# Shaping a nanobody against an LprI-domain protein

A helical glutamate sits at the heart of this site, surrounded by other acidic side chains, with methionines and leucines close by. It belongs to the target, a lysozyme inhibitor LprI N-terminal domain-containing protein from Burkholderiaceae, and the binder is a 126-residue nanobody. Every structure and every effect on binding here is computed rather than measured.

Target sequence: MNEPRNHRVGRCLRLALIAAIAFGSVPAQAASFDCNRARLPDEKAICASRQLSELDVEMSVRFQMMMGLVAMGTRGDMGEEQQAWLSARKKCAANQTCLLAAYRQRIQTLKNEYAQLASRGPF

Starting nanobody: EVQLVESGGGLVQPGGSLRLSCAASGRDLFLYSMAWFRQAPGQEREFVAGISGSGYITLYADSVRGRFTNSRDNSKNTLYLQMNSLRAEDTAVYYCAAKRRSRITGRFKPSDMDYWGQGTLVTVSS

Predicted starting complex, target first:
Amino acid sequence: MNEPRNHRVGRCLRLALIAAIAFGSVPAQAASFDCNRARLPDEKAICASRQLSELDVEMSVRFQMMMGLVAMGTRGDMGEEQQAWLSARKKCAANQTCLLAAYRQRIQTLKNEYAQLASRGPF
Amino acid sequence: EVQLVESGGGLVQPGGSLRLSCAASGRDLFLYSMAWFRQAPGQEREFVAGISGSGYITLYADSVRGRFTNSRDNSKNTLYLQMNSLRAEDTAVYYCAAKRRSRITGRFKPSDMDYWGQGTLVTVSS
């Protein structure tokens, strides 16, 4: 009557696999996009800068909230404007001054648009 | 209802500059795509410049590209046309027009516009 010693090694490996899953890191979401997939110079610069990552999240949240509040025609125009802005951001490459200015201007535009929408009263 | 009033037209020499304004009332311009059109005597209204709701996307007729700049300030409910390097062929009545904000996929046609101003005359003459 021999108990296979592999039973204890197999059960220890299963516990180790559970522990390894528990130690898995949450993907870094410093920006609104997946920084683990950042390949372009502007994306890498945003992900490497806490200030730019925080501005990117603010811009993204403001944009998404506006998209949820406006009619389909306005949503379509805002979507095109956002794509054009992202293309312009790409031209900044890794230039910090260019990226900061781009985000601050975009956020101010979105804030102004929200303020005008909100001034019309409850929805 | 959007009410549009143009201003800033006048007489200017060739090579000169003018800045047109279009003041809106009744509703926030944020909800509208905007355009400038012009009409010379005996001609149809022609597209000059278009601008998206937030002002980020601008379109220009080939005849004015590089000379005219379309812009807007939604907090002031105002649309602008900066006209530089003016030529005799720029002589026309200039109209501000608005349509419900939508995806900009091409030049605006007069038939697409929902609201019109009364126009402001620009004369380019020596």

Numbering runs sequentially along each chain, without an antibody scheme. That glutamate is the target's Glu81, and the nanobody's CDR2 lies against it. In CDR3, Arg101 pairs with target Asp77, Glu81 and Glu113, while Phe30 in CDR1 rests against target Glu113, Gln116 and Leu117. Each variant is built on the best design so far and compared with it.

## 1. S52K and Y56W

For the S52K and Y56W variant, predicted binding deteriorates. In CDR2, Ser52 hydrogen-bonds to target Glu81, whereas lysine pairs with Asp77 and Glu80. Trp56 keeps the tyrosine's contact with target Glu81 and Trp85 but trades Ala84 for Ala88. Binder Gly53 and Ile57 also lose contacts, so the new salt bridges may come at the cost of the loop's fit.

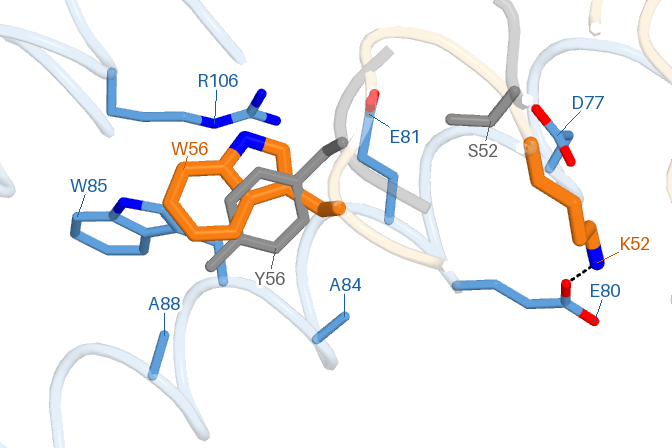
Y56W and S52K near target Asp77, Glu80, Glu81 and Trp85, with old side chains gray, new ones orange and target residues blue. Dashes in these pictures mark polar contacts in a single prediction; a bond that most other predictions lack is treated as absent in the text.

## 2. F30L, G55K and R103Y

Once F30L, G55K and R103Y are made, the binder is expected to grip far more loosely, and it has no reliable modeled position. The substitutions shrink the CDR1 side chain against target Leu117, add bulk in CDR2 beside Glu81, and remove a CDR3 salt bridge to Glu80. Any of these could be responsible.

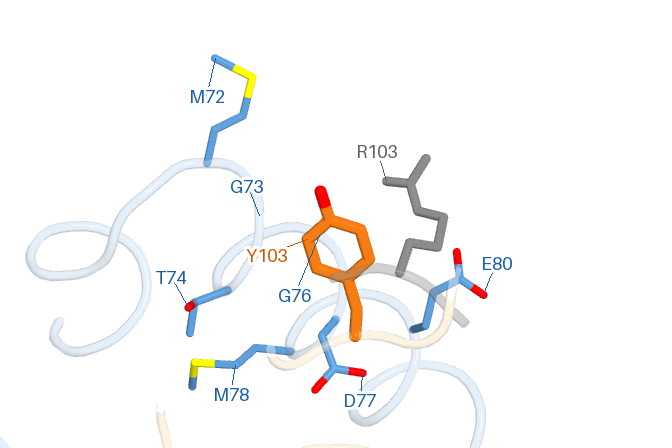
R103Y near target Asp77 and Glu80, with the variant laid onto the earlier design's pose.

## 3. D28A, S54E and T105S

Modeled together, D28A, S54E and T105S appear to enhance binding. Like the serine before it, Glu54 hydrogen-bonds to target Glu81 through the backbone, but it also forms a salt bridge with target Arg106. That partner plausibly offsets the like charges of target Glu81 and Glu113 nearby. Ala28 gains a backbone hydrogen bond to target Gln116, and Ser105 only grazes Glu80. The credit cannot be divided, and all three are carried forward.

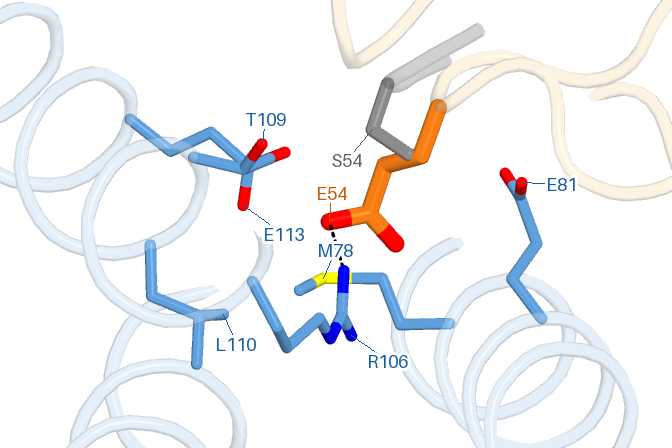
S54E among target Glu81, Arg106 and Glu113.

## 4. L29F and S102A

Consider L29F with S102A, which tends to improve predicted binding. Position 29 in CDR1 gives up a backbone hydrogen bond to target Gln116, and position 102 in CDR3 shifts its faint contact from target Asp77 to Gly73 and Thr74. These contacts do not explain the gain. Both substitutions join the best design so far.

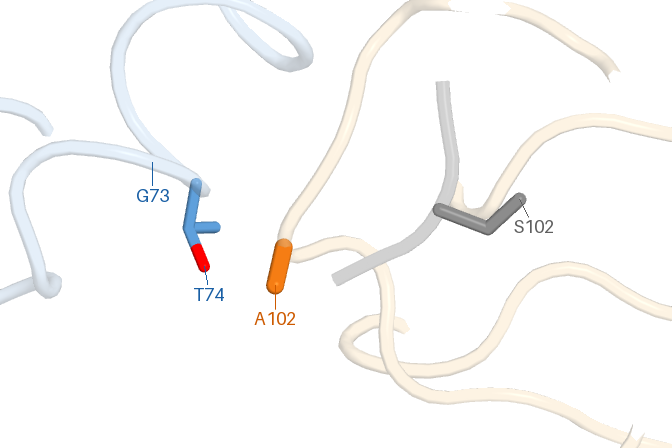
S102A beside target Gly73 and Thr74, with the old binder laid onto the new pose.

## 5. R27N, E54R and Y56G

For the R27N, E54R and Y56G variant, modeled binding deteriorates sharply, leaving no trustworthy placement. Arg54 would put a positive charge where glutamate pairs with target Arg106, and Gly56 removes the ring lying against target Glu81, Trp85 and Arg106. Both look costly, though the arginine that hydrogen-bonds to target Ser119 goes too.

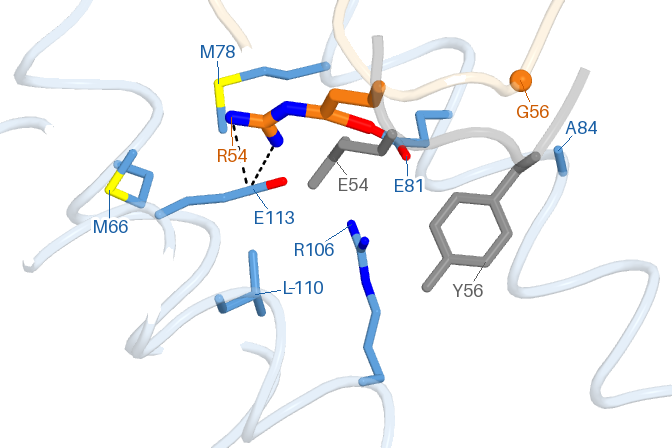
E54R and Y56G near target Glu81, Arg106 and Glu113.

## 6. A28L, F30M and L31S

With A28L, F30M and L31S in CDR1, the predicted grip is looser than that of the best design so far. Phe30 spans target Met66, Glu113, Gln116 and Leu117, but methionine keeps only Glu113. Leu28 picks up target Gln116, Leu117 and Arg120, while Ser31 loses a light touch on Val70 and Thr74. The added leucine seems a poor exchange for the ring's broad, nonpolar contact.

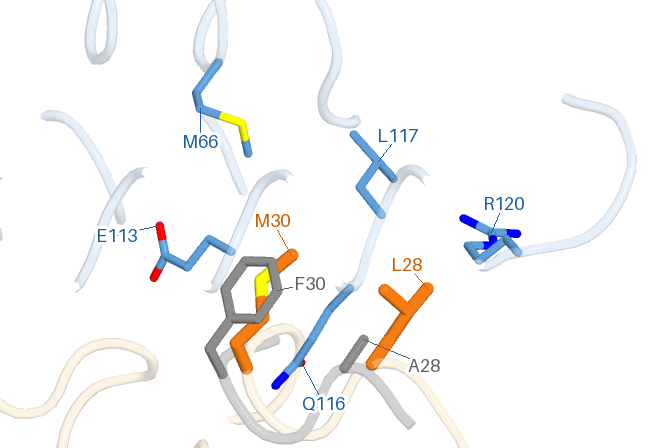
F30M and A28L near target Met66, Glu113, Gln116, Leu117 and Arg120.

## 7. E54L, Y56T and I104D

Here the model carries E54L, Y56T and I104D, which appear to impair binding severely, with no dependable docking. Leu54 cannot pair with target Arg106, and Thr56 offers little surface to Trp85. In CDR3, Asp104 brings a negative charge to where isoleucine lies against target Glu80, probably inviting repulsion.

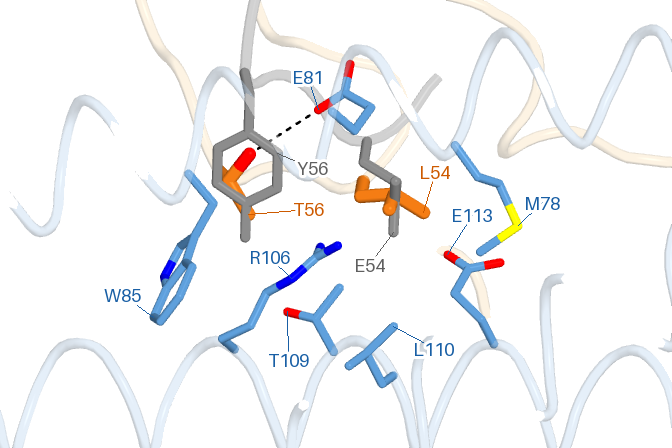
E54L and Y56T near target Glu81, Trp85 and Arg106.

## 8. F30W, G53R and R101N

Consider F30W, G53R and R101N, which tend to worsen computed binding. Trp30 adds a hydrogen bond to target Gln116 but loses Leu117. Arg53 keeps the backbone bond to target Glu81 and leans on Asp77. Asn101 hydrogen-bonds to target Thr74 but forfeits the salt bridges to Asp77 and Glu81, a likely cost on such an acidic surface.

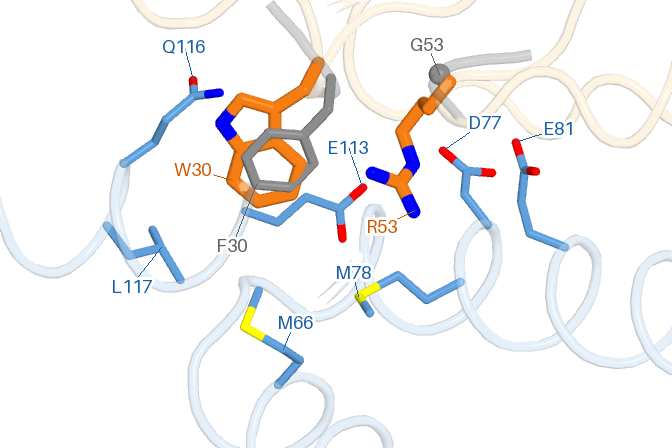
F30W and G53R near target Met66, Asp77, Glu81, Gln116 and Leu117.

## 9. R27G, F30Q and I104M

For the R27G, F30Q and I104M variant, the prediction is weaker binding. Gln30 still meets target Glu113 and Gln116 but leaves Met66 and Leu117, suggesting that a polar side chain serves this hydrophobic patch poorly. Gly27 drops the hydrogen bond to target Ser119, while Met104 exchanges packing against Glu80 for a backbone hydrogen bond.

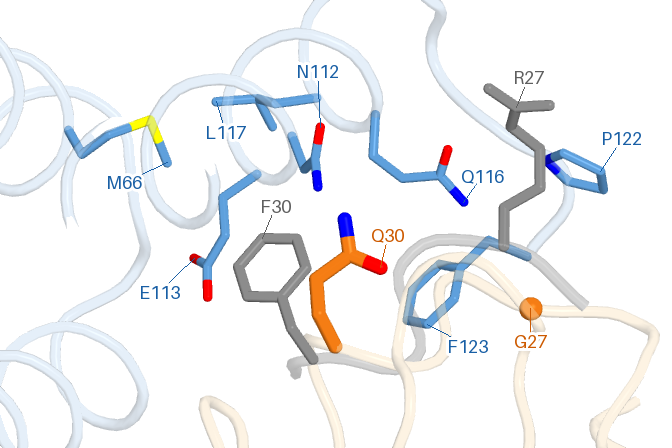
F30Q and R27G near target Met66, Glu113, Gln116, Leu117 and Phe123.

## 10. R27M, G53H and I57Y

Once R27M, G53H and I57Y are made, the computed grip is much looser and the binder's position is uncertain. Met27 cannot make arginine's side-chain hydrogen bond to target Ser119. The new rings may crowd CDR2, where Gly53 bonds to target Glu81 and Ile57 fits against Glu80, Glu81 and Ala84.

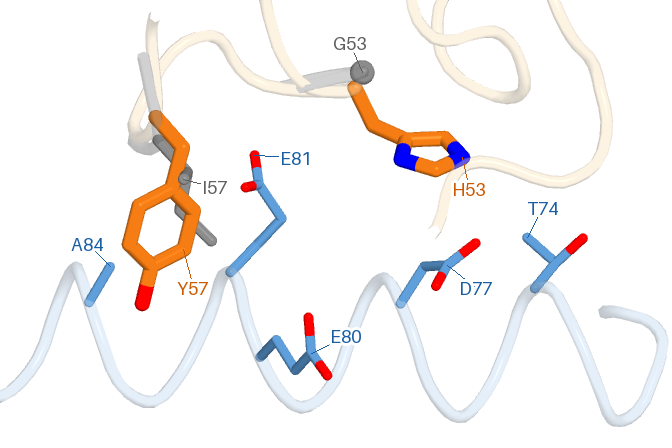
I57Y and G53H near target Asp77, Glu80, Glu81 and Ala84.

## 11. G55M and I104T

Modeling G55M with I104T points to greatly impaired binding, without a credible complex. Gly55 makes a backbone hydrogen bond to target Glu81, and glycine can adopt turn geometries that strain other residues. Methionine may disturb that turn, although Thr104 also reduces the nonpolar surface available to target Glu80.

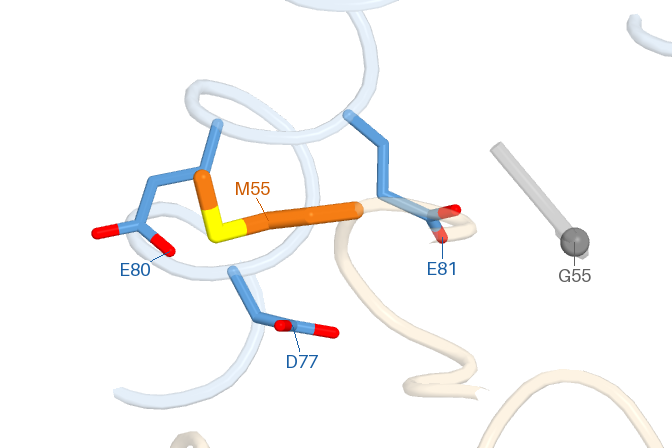
G55M near target Asp77, Glu80 and Glu81, with the variant laid onto the earlier design's pose.

## 12. S52H, G106K and D112N

Consider S52H, G106K and D112N, which tend to improve modeled binding. His52 moves the serine's hydrogen bond from target Glu81 to Asp77 and lies against both. In CDR3, binder Lys106 forms a salt bridge with target Glu80, where glycine made no lasting contact, and Ala102 gains a backbone bond to Thr74. Asn112 stays clear of the target but removes a negative charge. Together they seem to complement the acidic surface, and all three are kept.

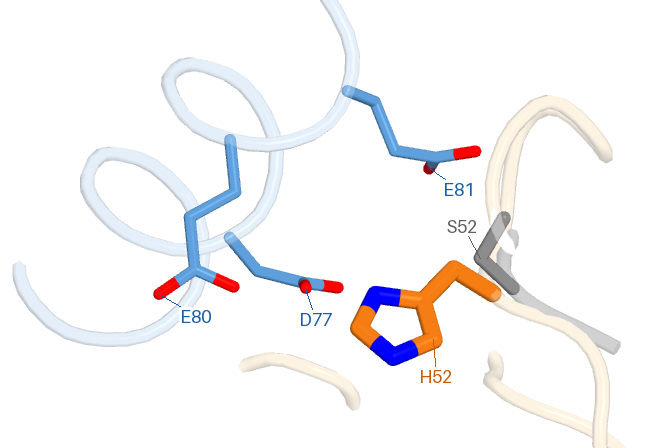
S52H beside target Asp77, Glu80 and Glu81.

## 13. R27N, G55I and A102F

For the R27N, G55I and A102F variant, binding is predicted to fall steeply, and no convincing pose emerges. Arg27 by now only brushes target Arg120, so the other changes look more suspect. Both add bulk where the binder's backbone bonds to the target, Gly55 to Glu81 and Ala102 to Thr74.

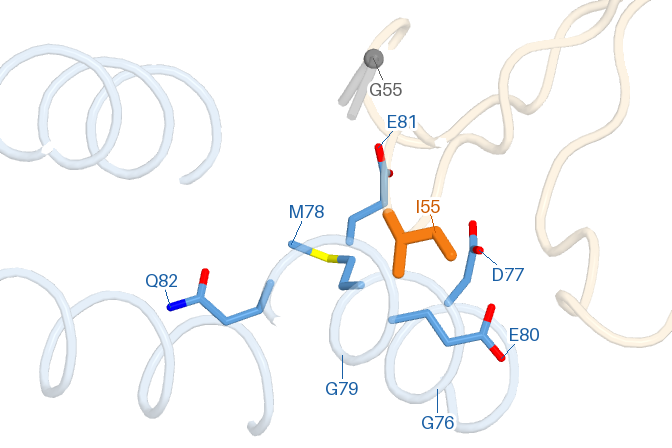
G55I near target Asp77, Glu80 and Glu81, with the variant laid onto the earlier design's pose.

## 14. A28L and Y56R

With A28L and Y56R, the expected grip is far looser, and the binder cannot be placed with assurance. Ala28 only skims target Gln116, and leucine there still allowed a defined pose in variant 6. Suspicion therefore falls on Arg56, which replaces the ring against target Trp85 with a positive charge near target Arg106.

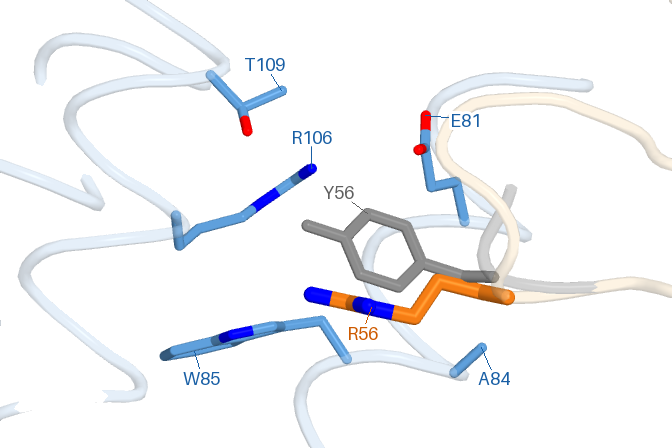
Y56R near target Glu81, Trp85 and Arg106.

## 15. F30R, E54S and A102T

This model combines F30R, E54S and A102T, which appear to impair binding badly and leave the pose unresolved. Arg30 would bring a charge to the patch formed by target Met66, Met78 and Leu117. Ser54 gives up the salt bridge to target Arg106, and Thr102 adds a branched side chain near Thr74.

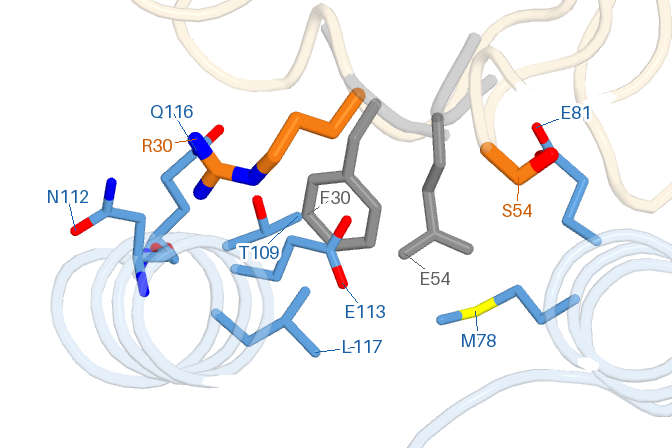
E54S and F30R near target Met78, Glu81, Glu113 and Leu117, with the variant laid onto the earlier design's pose.

## 16. G53N and K106R

Consider G53N with K106R, which is predicted to worsen binding greatly and yields no settled pose. Arginine preserves the charge with which binder Lys106 engages target Glu80, while Asn53 replaces a glycine bonded to Glu81. Yet the larger arginine at position 53 allowed a pose in variant 8, so size alone is no explanation, and the cause remains open.

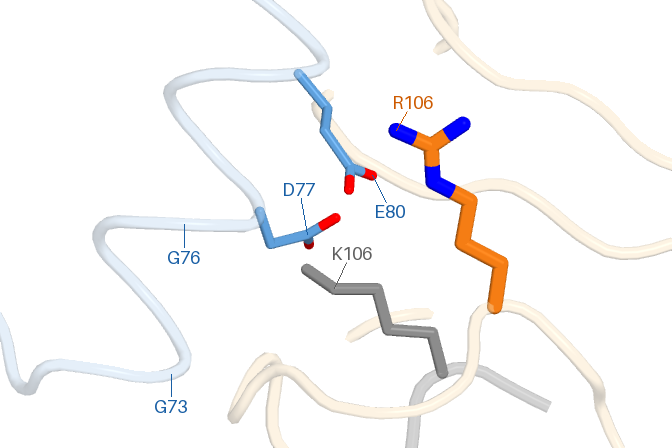
K106R near target Asp77 and Glu80, with the variant laid onto the earlier design's pose.

## 17. F30V, E54S and Y56F

For the F30V, E54S and Y56F variant, computed binding deteriorates markedly, and the docking is unreliable. Valine is probably too short to cover target Met66, Met78 and Leu117 as Phe30 does, and Ser54 again forgoes the pairing with target Arg106. Phe56 lacks only tyrosine's hydroxyl, whose contribution cannot be separated here.

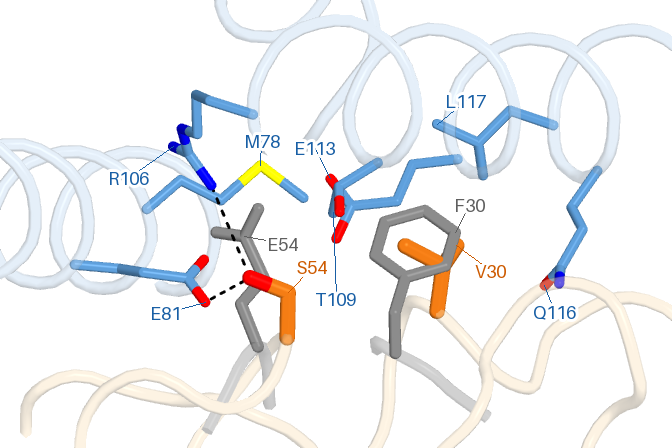
E54S and F30V near target Met78, Glu81, Arg106 and Leu117.

## 18. H52S, E54S and K106E

Once H52S, E54S and K106E are made, the binder is predicted to grip much more loosely than the best design so far. Both serines hydrogen-bond to target Glu81, and Ser54 also bonds to Glu113. However, the histidine's hold on target Asp77 disappears, along with the salt bridges to target Arg106 and Glu80, and binder Glu106 finds no steady partner. Neutral hydrogen bonds seem not to make up for the lost charge pairs.

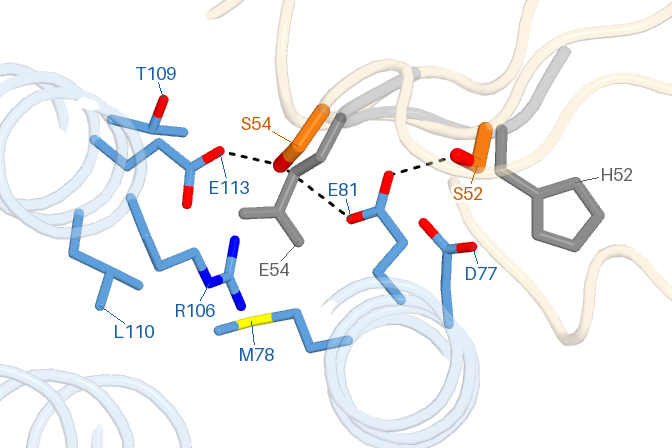
E54S and H52S near target Asp77, Glu81, Arg106 and Glu113.

## The resulting design

The best design overall is variant 12, carrying D28A, L29F, S52H, S54E, S102A, T105S, G106K and D112N. It is predicted to bind far better than the starting nanobody, through a confidently modeled interface.

Final sequence: EVQLVESGGGLVQPGGSLRLSCAASGRAFFLYSMAWFRQAPGQEREFVAGIHGEGYITLYADSVRGRFTNSRDNSKNTLYLQMNSLRAEDTAVYYCAAKRRARISKRFKPSNMDYWGQGTLVTVSS

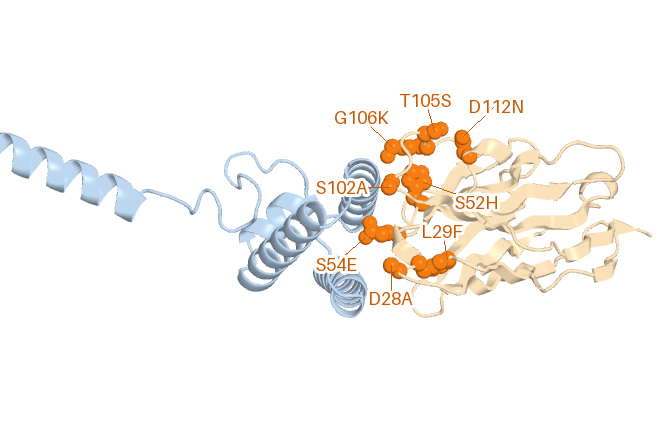
The whole final complex, with the target pale blue, the binder pale orange and side chains that differ from the start as orange spheres.

## What this target wants

The predictions favor a CDR2 whose backbone, from Gly53 through Tyr56, hydrogen-bonds to target Glu81. Around it, they favor His52 against target Asp77, an acidic residue at 54 for target Arg106, tyrosine at 56 against Trp85, and a hydrophobic Ile57 against Glu80, Glu81 and Ala84.

In CDR3 they favor positive charges facing the acidic helix, with Arg101 reaching target Asp77 and Glu81 and Lys106 reaching Glu80, plus a small residue at 102 beside Thr74. In CDR1 they favor phenylalanine at 30, covering target Met66, Met78 and Leu117.

They argue against replacing the glycines at 53 and 55, exchanging the rings at 30 and 56, removing the charge at 54, or placing acids near target Glu80. Since every variant combines substitutions, these preferences are inferred from recurring patterns and modeled contacts.